# Sequential Mutation of a Nanobody against an ArsR-Type Domain Protein

The target was the HTH arsR-type domain-containing protein from an unclassified member of Candidatus Bathyarchaeota.

Target sequence: MIDSEKAEKLLKALADKSRLQILECIQEGTSNPGEIAKDLNRHRSTIEKHLRVLLAARIVEKVPSLTKGGQLSVRYKVRENAVTLLAKIREAIKEDLG

Starting nanobody, numbered sequentially along the chain shown: DVQLVESGGGLVQAGGSLRVSCAASGRTSDINAMGWFRQAPGKEREFVAAIGVFRGKTYYADSVKGRFTISRDSAKNTVYLQMNSLKPEDTAVYYCAARVGPGTLGPYSEEAYNYWGQGTQVTVSS

Predicted complex (target, then binder):
Amino acid sequence: MIDSEKAEKLLKALADKSRLQILECIQEGTSNPGEIAKDLNRHRSTIEKHLRVLLAARIVEKVPSLTKGGQLSVRYKVRENAVTLLAKIREAIKEDLG
Amino acid sequence: DVQLVESGGGLVQAGGSLRVSCAASGRTSDINAMGWFRQAPGKEREFVAAIGVFRGKTYYADSVKGRFTISRDSAKNTVYLQMNSLKPEDTAVYYCAARVGPGTLGPYSEEAYNYWGQGTQVTVSS
Repeated sequence: MIDSEKAEKLLKALADKSRLQILECIQEGTSNPGEIAKDLNRHRSTIEKHLRVLLAARIVEKVPSLTKGGQLSVRYKVRENAVTLLAKIREAIKEDLG
Repeated sequence: DVQLVESGGGLVQAGGSLRVSCAASGRTSDINAMGWFRQAPGKEREFVAAIGVFRGKTYYADSVKGRFTISRDSAKNTVYLQMNSLKPEDTAVYYCAARVGPGTLGPYSEEAYNYWGQGTQVTVSS
């Protein structure tokens, strides 16, 4: 049985072109908000707002890390179930739209 | 499962150019990055270059920047490494690698990649 509230929250979080692009960046290895902002040519604050939505929907998780200089940094990881879901969405789009 | 097959290796003189290719087959829709590593005799395998599958972001080791270019043909699921201005120290077995699934490691770590080819030999003579 599908939990309708959880499903709605998940689907709403994915129904945004910018958030889908952010997820692609993270999957490709660009996982720090500043790096994502540079890669997408967007303000860091805009990227962080989108990341908060993805975090609240449990699509991504924060991973603490250290720079080479020992400073605390934050990276994001796409959760395994979300990677699988995105792959299935891409397959469905290719079959229907390709 | 993903299978990776490298080709295009060979012998070339210093200053020359060579292009190696890696064709991916199987469940290629799950791939989110592809890259090249190399291993010289008696040395650890090291990162060379990588490319993201979705946005095409490229990454290079400092030792190859400006000389090597990674590119991808999405229609053929093939990644290329164009190697220009080759030096004897570029001599190595070049391995293709692919990342499938989630991870926190960036593109530079070999642990970020879970599928590997058998390698292709590149030899640069002085």

Both the structures and the binding outcomes described here were computed by structure prediction; none was measured.

## 1. Round 1: G52R

The first mutation, G52R, replaced a glycine in CDR2 of the binder with arginine. In the parent sequence, here the starting nanobody, Gly52 made only slight contact with Glu28, near the end of a target helix.

Given G52R, the binder was predicted to bind the target worse than its parent, which was therefore retained. The model did not place the variant reliably, so no new contacts could be read. Arginine's positive charge might have suited Glu28, but its side chain is far larger than glycine's, and crowding is the likelier explanation.

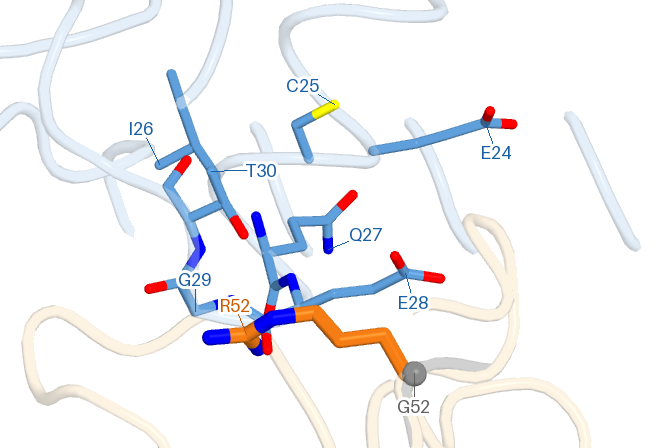
Close-up of G52R laid onto the earlier design's pose, with the old side chain in gray, the new one in orange and target residues including Gln27, Glu28 and Gly29 in blue. Dashes in these pictures mark polar contacts in a single prediction; the text follows the consensus of the predictions, so the two can differ.

## 2. Round 2: G56D, Y59M and R99V

Three mutations were made together. In CDR2, G56D altered a glycine that lightly touched the target's Glu28, and Y59M removed a tyrosine that hydrogen-bonded to Thr30 in a target loop. In CDR3, R99V replaced an arginine whose side chain hydrogen-bonded to the backbone of the target's Gln27.

With the binder carrying G56D, Y59M and R99V, its affinity for the target was predicted to fall, and the parent sequence stayed unchanged. No dependable pose emerged. Valine and methionine are nonpolar and could not be expected to replace the two lost hydrogen bonds, which may explain part of the decline. The three effects cannot be separated.

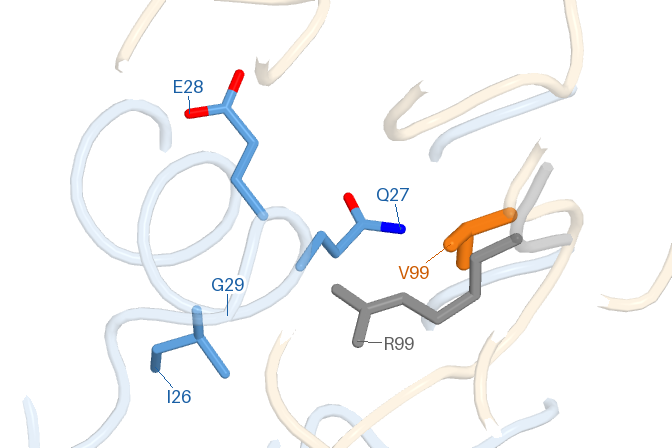
Close-up of R99V beside the target's Ile26, Gln27, Glu28 and Gly29.

## 3. Round 3: G103F and P107L

Both mutations fell in CDR3. G103F replaced a glycine that grazed Lys77 on a target strand, and P107L replaced a proline lying lightly against Gly29 in a target loop.

G103F and P107L on the target: a probable impairment relative to the parent sequence, which was kept. The interface of the variant was not modelled with confidence, leaving its contacts unknown. Phenylalanine is much bulkier than glycine, so crowding at position 103 is one plausible cause, but the pair was tested only together and P107L may have contributed.

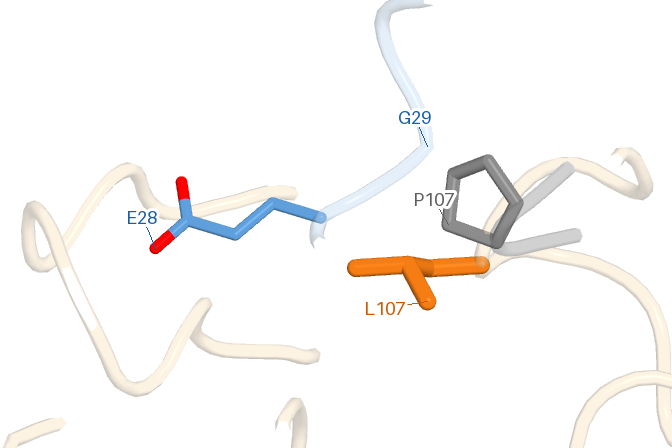
Close-up of P107L beside the target's Glu28 and Gly29.

## 4. Round 4: S29A

S29A exchanged a small polar side chain in CDR1 of the binder for a small nonpolar one. Ser29 had no steady contact with the target in the parent sequence.

Given S29A, the binder was predicted to bind the target no differently, and the mutation was not carried forward. Ala29 likewise made no lasting contact. The likely reason is simple: the serine hydroxyl had no interaction with the target to lose in this parent, and the change in size was small.

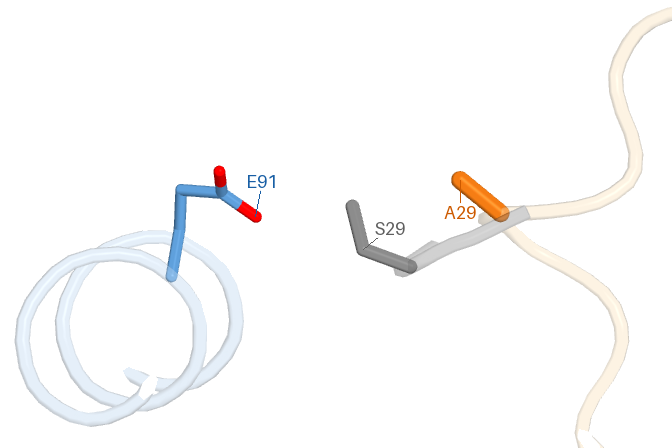
Close-up of S29A, with the target's Glu91 drawn.

## 5. Round 5: N32T, F54P and G56A

This round combined three mutations. N32T, in CDR1, changed an asparagine resting against the target's Gln27. In CDR2, F54P replaced a phenylalanine that lay against Glu24, Gln27, Glu28 and Arg90 on the target's helices, and whose backbone hydrogen-bonded to Glu28. G56A changed the neighboring glycine that touched Glu28 only lightly.

With N32T, F54P and G56A in the binder, its affinity for the target was predicted to fall, and the parent sequence was retained. The model gave no trustworthy placement for the new residues. Phe54 had the broadest contact of the three, and proline lacks its large aromatic ring, so that loss is a reasonable suspect. The round does not isolate it.

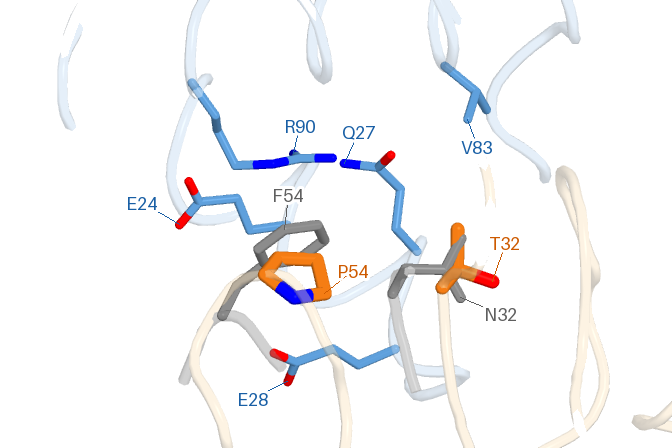
Close-up of F54P and N32T near the target's Glu24, Gln27, Glu28, Val83 and Arg90.

## 6. Round 6: F54L, R99G and P107V

F54L altered the same CDR2 phenylalanine, with its contacts to Glu24, Gln27, Glu28 and Arg90. In CDR3, R99G removed the arginine side chain that hydrogen-bonded to the backbone of the target's Gln27, and P107V changed the proline lightly touching Gly29.

F54L, R99G and P107V on the target: a probable impairment, with the parent sequence again left in place. The variant's pose was too uncertain for its contacts to be described. Leucine is nonpolar but smaller than phenylalanine and not aromatic, while glycine has no side chain with which to replace arginine's hydrogen bond. Either loss could have mattered, and P107V cannot be excluded.

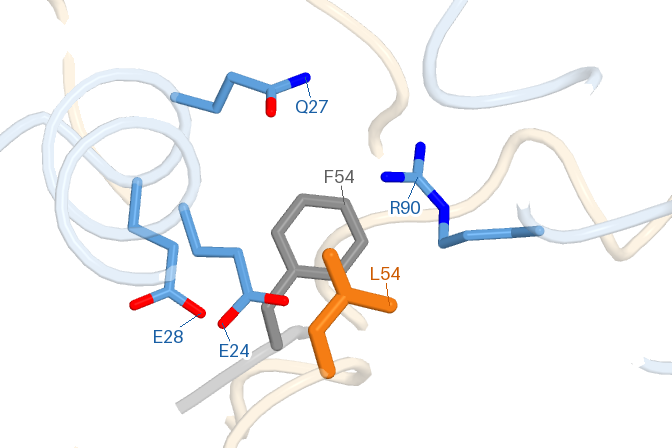
Close-up of F54L near the target's Glu24, Gln27, Glu28 and Arg90.

## 7. Round 7: D30A

D30A removed a negative charge from CDR1 of the binder. Asp30 had no steady contact with the target in the parent sequence.

Given D30A, the binder was predicted to bind the target about as well as before, so the parent sequence did not change. Ala30 also stayed free of lasting contacts. Losing the charge probably mattered little because Asp30 had not been engaged with the target, and alanine was too small to add much surface of its own.

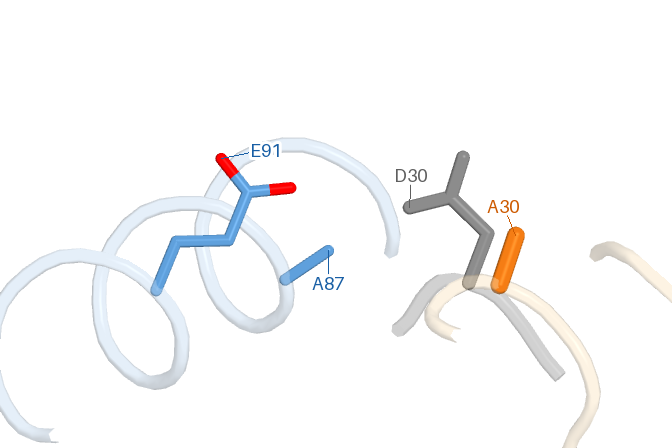
Close-up of D30A, with the target's Ala87 and Glu91 drawn.

## 8. Round 8: D30Y, R99K and P102A

Here D30Y placed an aromatic residue at the unengaged CDR1 position. In CDR3, R99K exchanged one positively charged residue for another at the site of the hydrogen bond to the backbone of Gln27. P102A shortened a proline that lay against the target's Lys77, Glu80 and Val83.

With the binder carrying D30Y, R99K and P102A, its affinity for the target was predicted to rise, and all three mutations entered the parent sequence. Tyr30 now rested on Ala87 of a target helix, and Lys99 preserved the hydrogen bond to Gln27's backbone. Ala102 kept its contacts with Lys77 and Glu80, lost Val83, and gained a hydrogen bond from its own backbone to Glu80. Elsewhere, Ser29 came to lie against Glu91, and Asn32 hydrogen-bonded to both the backbone and side chain of Gln27. Since D30A had been neutral, any benefit at position 30 more likely came from the tyrosine ring than from loss of the aspartate. The individual shares remain unresolved.

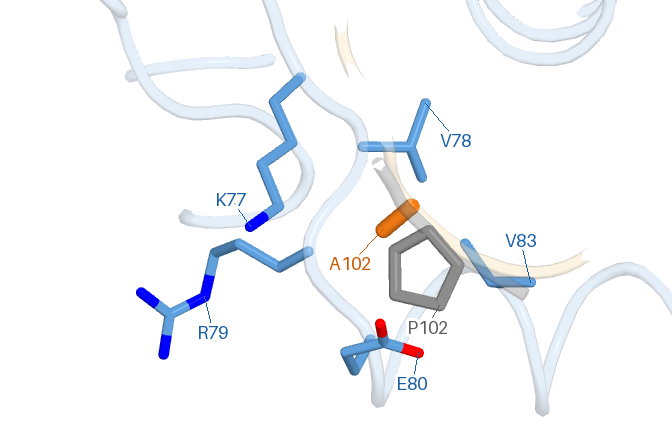
Close-up of P102A beside the target's Lys77, Val78, Arg79, Glu80 and Val83.

## 9. Round 9: G52N and T104E

G52N returned to the CDR2 glycine that slightly touched the target's Glu28. T104E changed a CDR3 threonine lying against Val63 and Lys77 on the target's strands.

G52N and T104E on the target: a probable impairment, and neither was carried forward. Asn52 did gain a hydrogen bond and closer contact with Glu28. Glu104, however, gave up Val63 and Lys77 for a slight touch on Ser31. Val53's backbone hydrogen bond to Glu28, Arg55's contact with Leu40 and Asn32's hydrogen bond to the Gln27 side chain also disappeared. A charged glutamate is a poor match for nonpolar Val63, which may have contributed, although the two mutations were not separated.

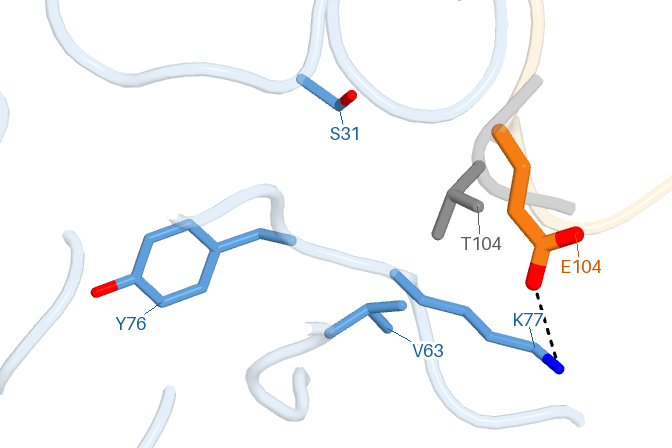
Close-up of T104E near the target's Ser31, Val63, Tyr76 and Lys77.

## 10. Round 10: S29D, L105M and G106H

S29D changed the CDR1 serine that, in the current parent sequence, hydrogen-bonded to the target's Glu91 and lay against it. L105M and G106H altered two CDR3 residues that each touched Gly29 only slightly.

Given S29D, L105M and G106H, the binder was predicted to bind the target no differently, and the parent sequence stood. Asp29 lost its steady contact, as might be expected when one negative charge faces another. Met105 made no lasting contact, and His106 merely brushed Arg75. Arg55 gained a salt bridge with Glu24 and Thr104 a backbone hydrogen bond to Arg75, while Asn32 lost its bond to the Gln27 side chain. These gains and losses may have offset one another.

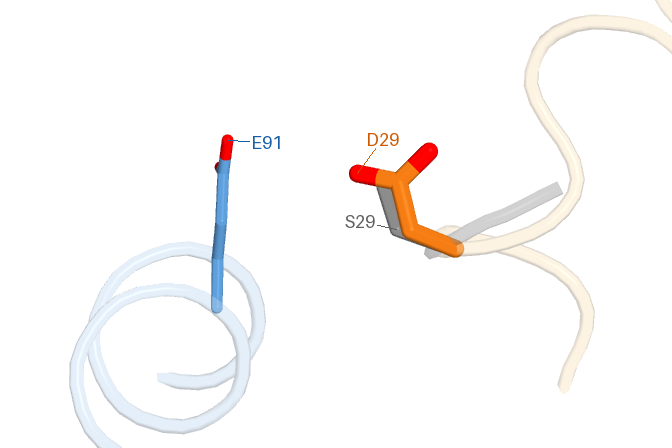
Close-up of S29D, with the target's Glu91 drawn.

## 11. Round 11: G106P

G106P was tested alone. It replaced the CDR3 glycine that lightly touched Gly29 in the target loop.

With G106P in the binder, its affinity for the target was predicted to rise, and the mutation joined the parent sequence. Pro106 still made only slight contact with Gly29. Arg55 formed a salt bridge with Glu24, and Thr104's backbone hydrogen-bonded to Ser31, while Asn32 lost its bond to the Gln27 side chain. Because the same salt bridge had appeared in the neutral Round 10, it does not by itself account for the gain. Proline is less flexible than glycine and may have steadied the loop, but the contacts do not establish this.

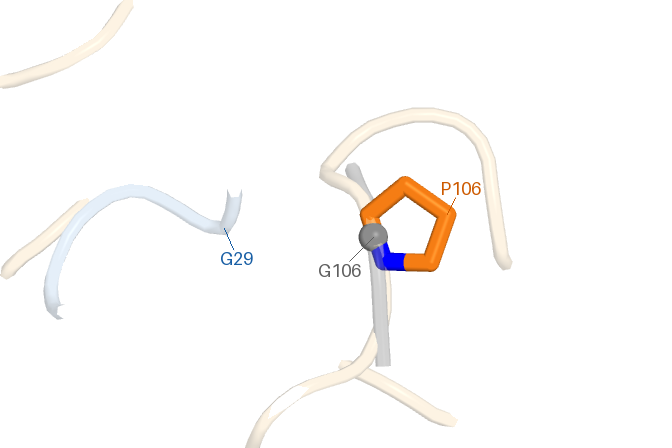
Close-up of G106P beside the target's Gly29.

## 12. Round 12: G103N and T104I

G103N replaced a CDR3 glycine that slightly touched the target's Ile26. T104I changed the neighboring threonine, which lay against Val63, Arg75 and Lys77 and whose backbone hydrogen-bonded to Ser31.

G103N and T104I on the target: a probable improvement, and both mutations were kept. Asn103 had no steady contact. Ile104 retained Val63, Arg75 and Lys77 and rested on Ser31, though the backbone hydrogen bond was gone. Isoleucine's larger nonpolar side chain probably suited Val63 better than threonine's, but any contribution from G103N was not tested separately.

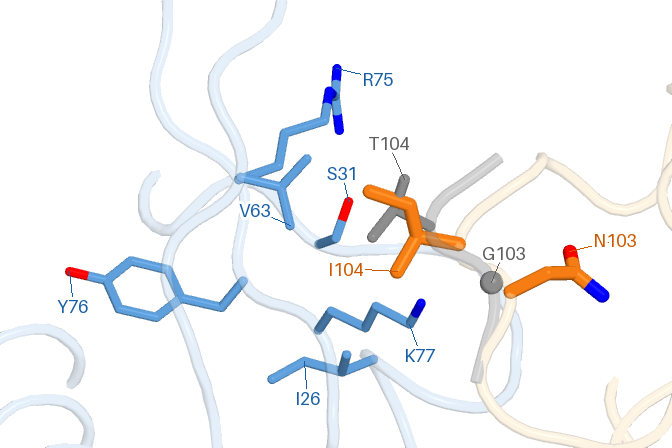
Close-up of T104I and G103N near the target's Ile26, Ser31, Val63, Arg75, Tyr76 and Lys77.

## 13. Round 13: S29Q and R55N

S29Q changed the CDR1 serine, which hydrogen-bonded to Glu91 through its side chain and to Arg90 through its backbone. R55N replaced a CDR2 arginine that lay against Glu24, Glu28 and Leu40, formed a salt bridge with Glu24, and hydrogen-bonded through its backbone to Glu28.

Given S29Q and R55N, the binder was predicted to bind the target worse, and the parent sequence was retained. Gln29 only grazed Ala87, Arg90 and Glu91. Asn55 kept its backbone bond to Glu28 and added one from its side chain, but lost Glu24 and Leu40. Asparagine is shorter and uncharged, so it could not replace arginine's salt bridge. That probably contributed, alongside the weakened contacts at position 29.

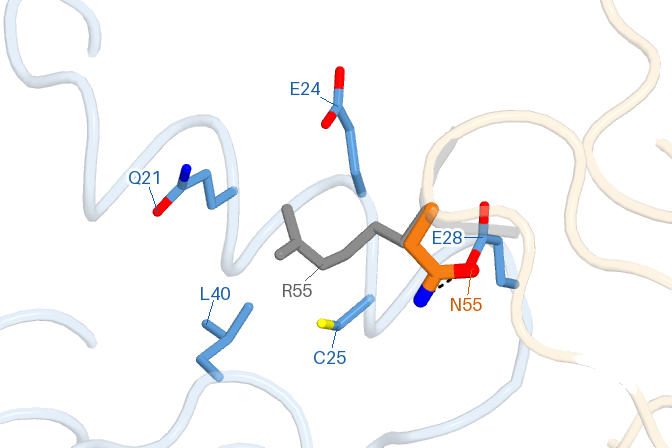
Close-up of R55N near the target's Gln21, Glu24, Cys25, Glu28 and Leu40.

## 14. Round 14: S109E

S109E introduced a negative charge late in CDR3. Ser109 had no steady contact with the target in the parent sequence.

With the binder carrying S109E, its affinity for the target was predicted to hold steady, and the mutation was not adopted. Glu109 made no lasting contact either. The position probably lies too far from the target for the added charge to have much influence.

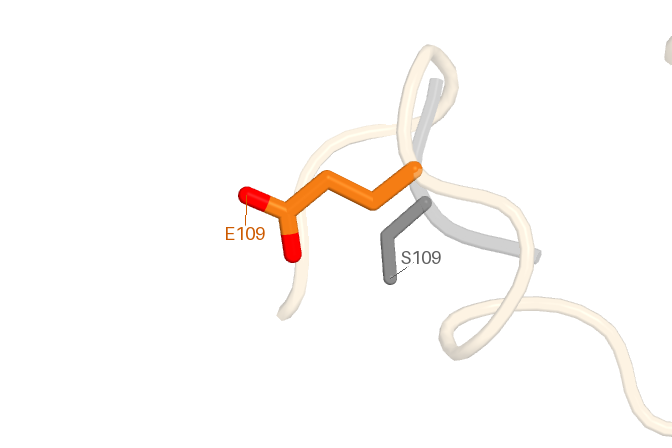
Close-up of S109E, with no target residue close enough to be drawn.

## 15. Round 15: Y108T

Y108T replaced an aromatic CDR3 residue with a much smaller polar one. Tyr108 had no steady contact with the target.

Y108T on the target: a probable wash, leaving the parent sequence as it was. Thr108 was also unengaged. Despite the large change in size, no contact with the target was available to be lost, which fits the flat prediction.

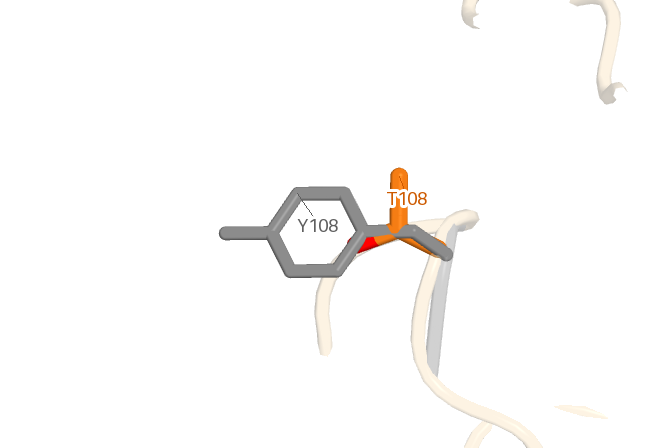
Close-up of Y108T, with no target residue close enough to be drawn.

## 16. Round 16: I104R

I104R tested position 104 alone. Ile104 lay against Ser31, Val63, Arg75 and Lys77 in the parent sequence.

Given I104R, the binder was predicted to bind the target worse, and the mutation was rejected. Arg104 kept contact with Val63 but lost the other three, and its positive charge sat close to that of the target's Arg75. Repulsion between these like charges is a likely reason for the decline.

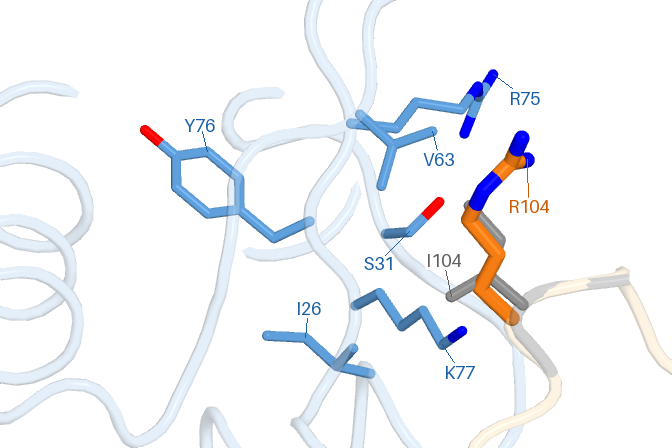
Close-up of I104R near the target's Ile26, Ser31, Val63, Arg75, Tyr76 and Lys77.

## The best design

The best design was the parent sequence established in Round 12, carrying D30Y, R99K, P102A, G103N, T104I and G106P. It was predicted to bind far better than the starting nanobody, with a confidently modelled interface.

Final sequence: DVQLVESGGGLVQAGGSLRVSCAASGRTSYINAMGWFRQAPGKEREFVAAIGVFRGKTYYADSVKGRFTISRDSAKNTVYLQMNSLKPEDTAVYYCAAKVGANILPPYSEEAYNYWGQGTQVTVSS

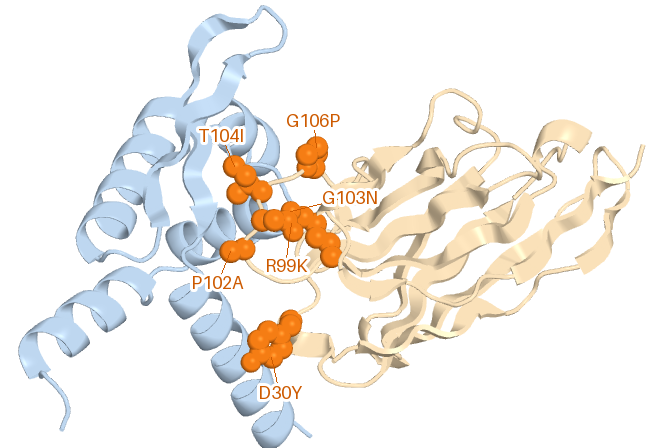
The whole final complex, with the target in pale blue, the binder in pale orange and the side chains that differ from the start shown as orange spheres.

## What this target wants from a binder

The predictions favored a binder whose CDR2 engages the acidic helix surface around Glu24 and Glu28. Phe54 supplied a broad aromatic contact there, and Arg55 supplied positive charge. Replacements at both positions accompanied predicted losses, though always alongside other mutations. Lys57 fitted the same pattern through its salt bridge with Asp39, but was never varied. Gly52 was best left small: arginine alone was unfavorable, and asparagine also fared poorly, though together with T104E.

In CDR1, the predictions favored an aromatic residue at position 30, where tyrosine reached Ala87, and a small polar residue at position 29, near Glu91. Evidence for both is tentative, because D30Y arrived with other mutations and changes at position 29 were sometimes neutral. Asn32 was worth keeping for its contact with Gln27.

In CDR3, position 99 called for a positively charged side chain able to hydrogen-bond to Gln27's backbone; lysine and arginine both did so. Position 104 favored a nonpolar side chain against Val63. Arginine there was clearly unfavorable in isolation, and glutamate did poorly in combination. Proline at position 106 was favored on its own, even though its direct contact was slight. Positions 108 and 109 tolerated the changes tried and offered little direct leverage.

The main things to avoid were extra positive charge beside Arg75, loss of positive charge facing Glu24, and bulk at Gly52.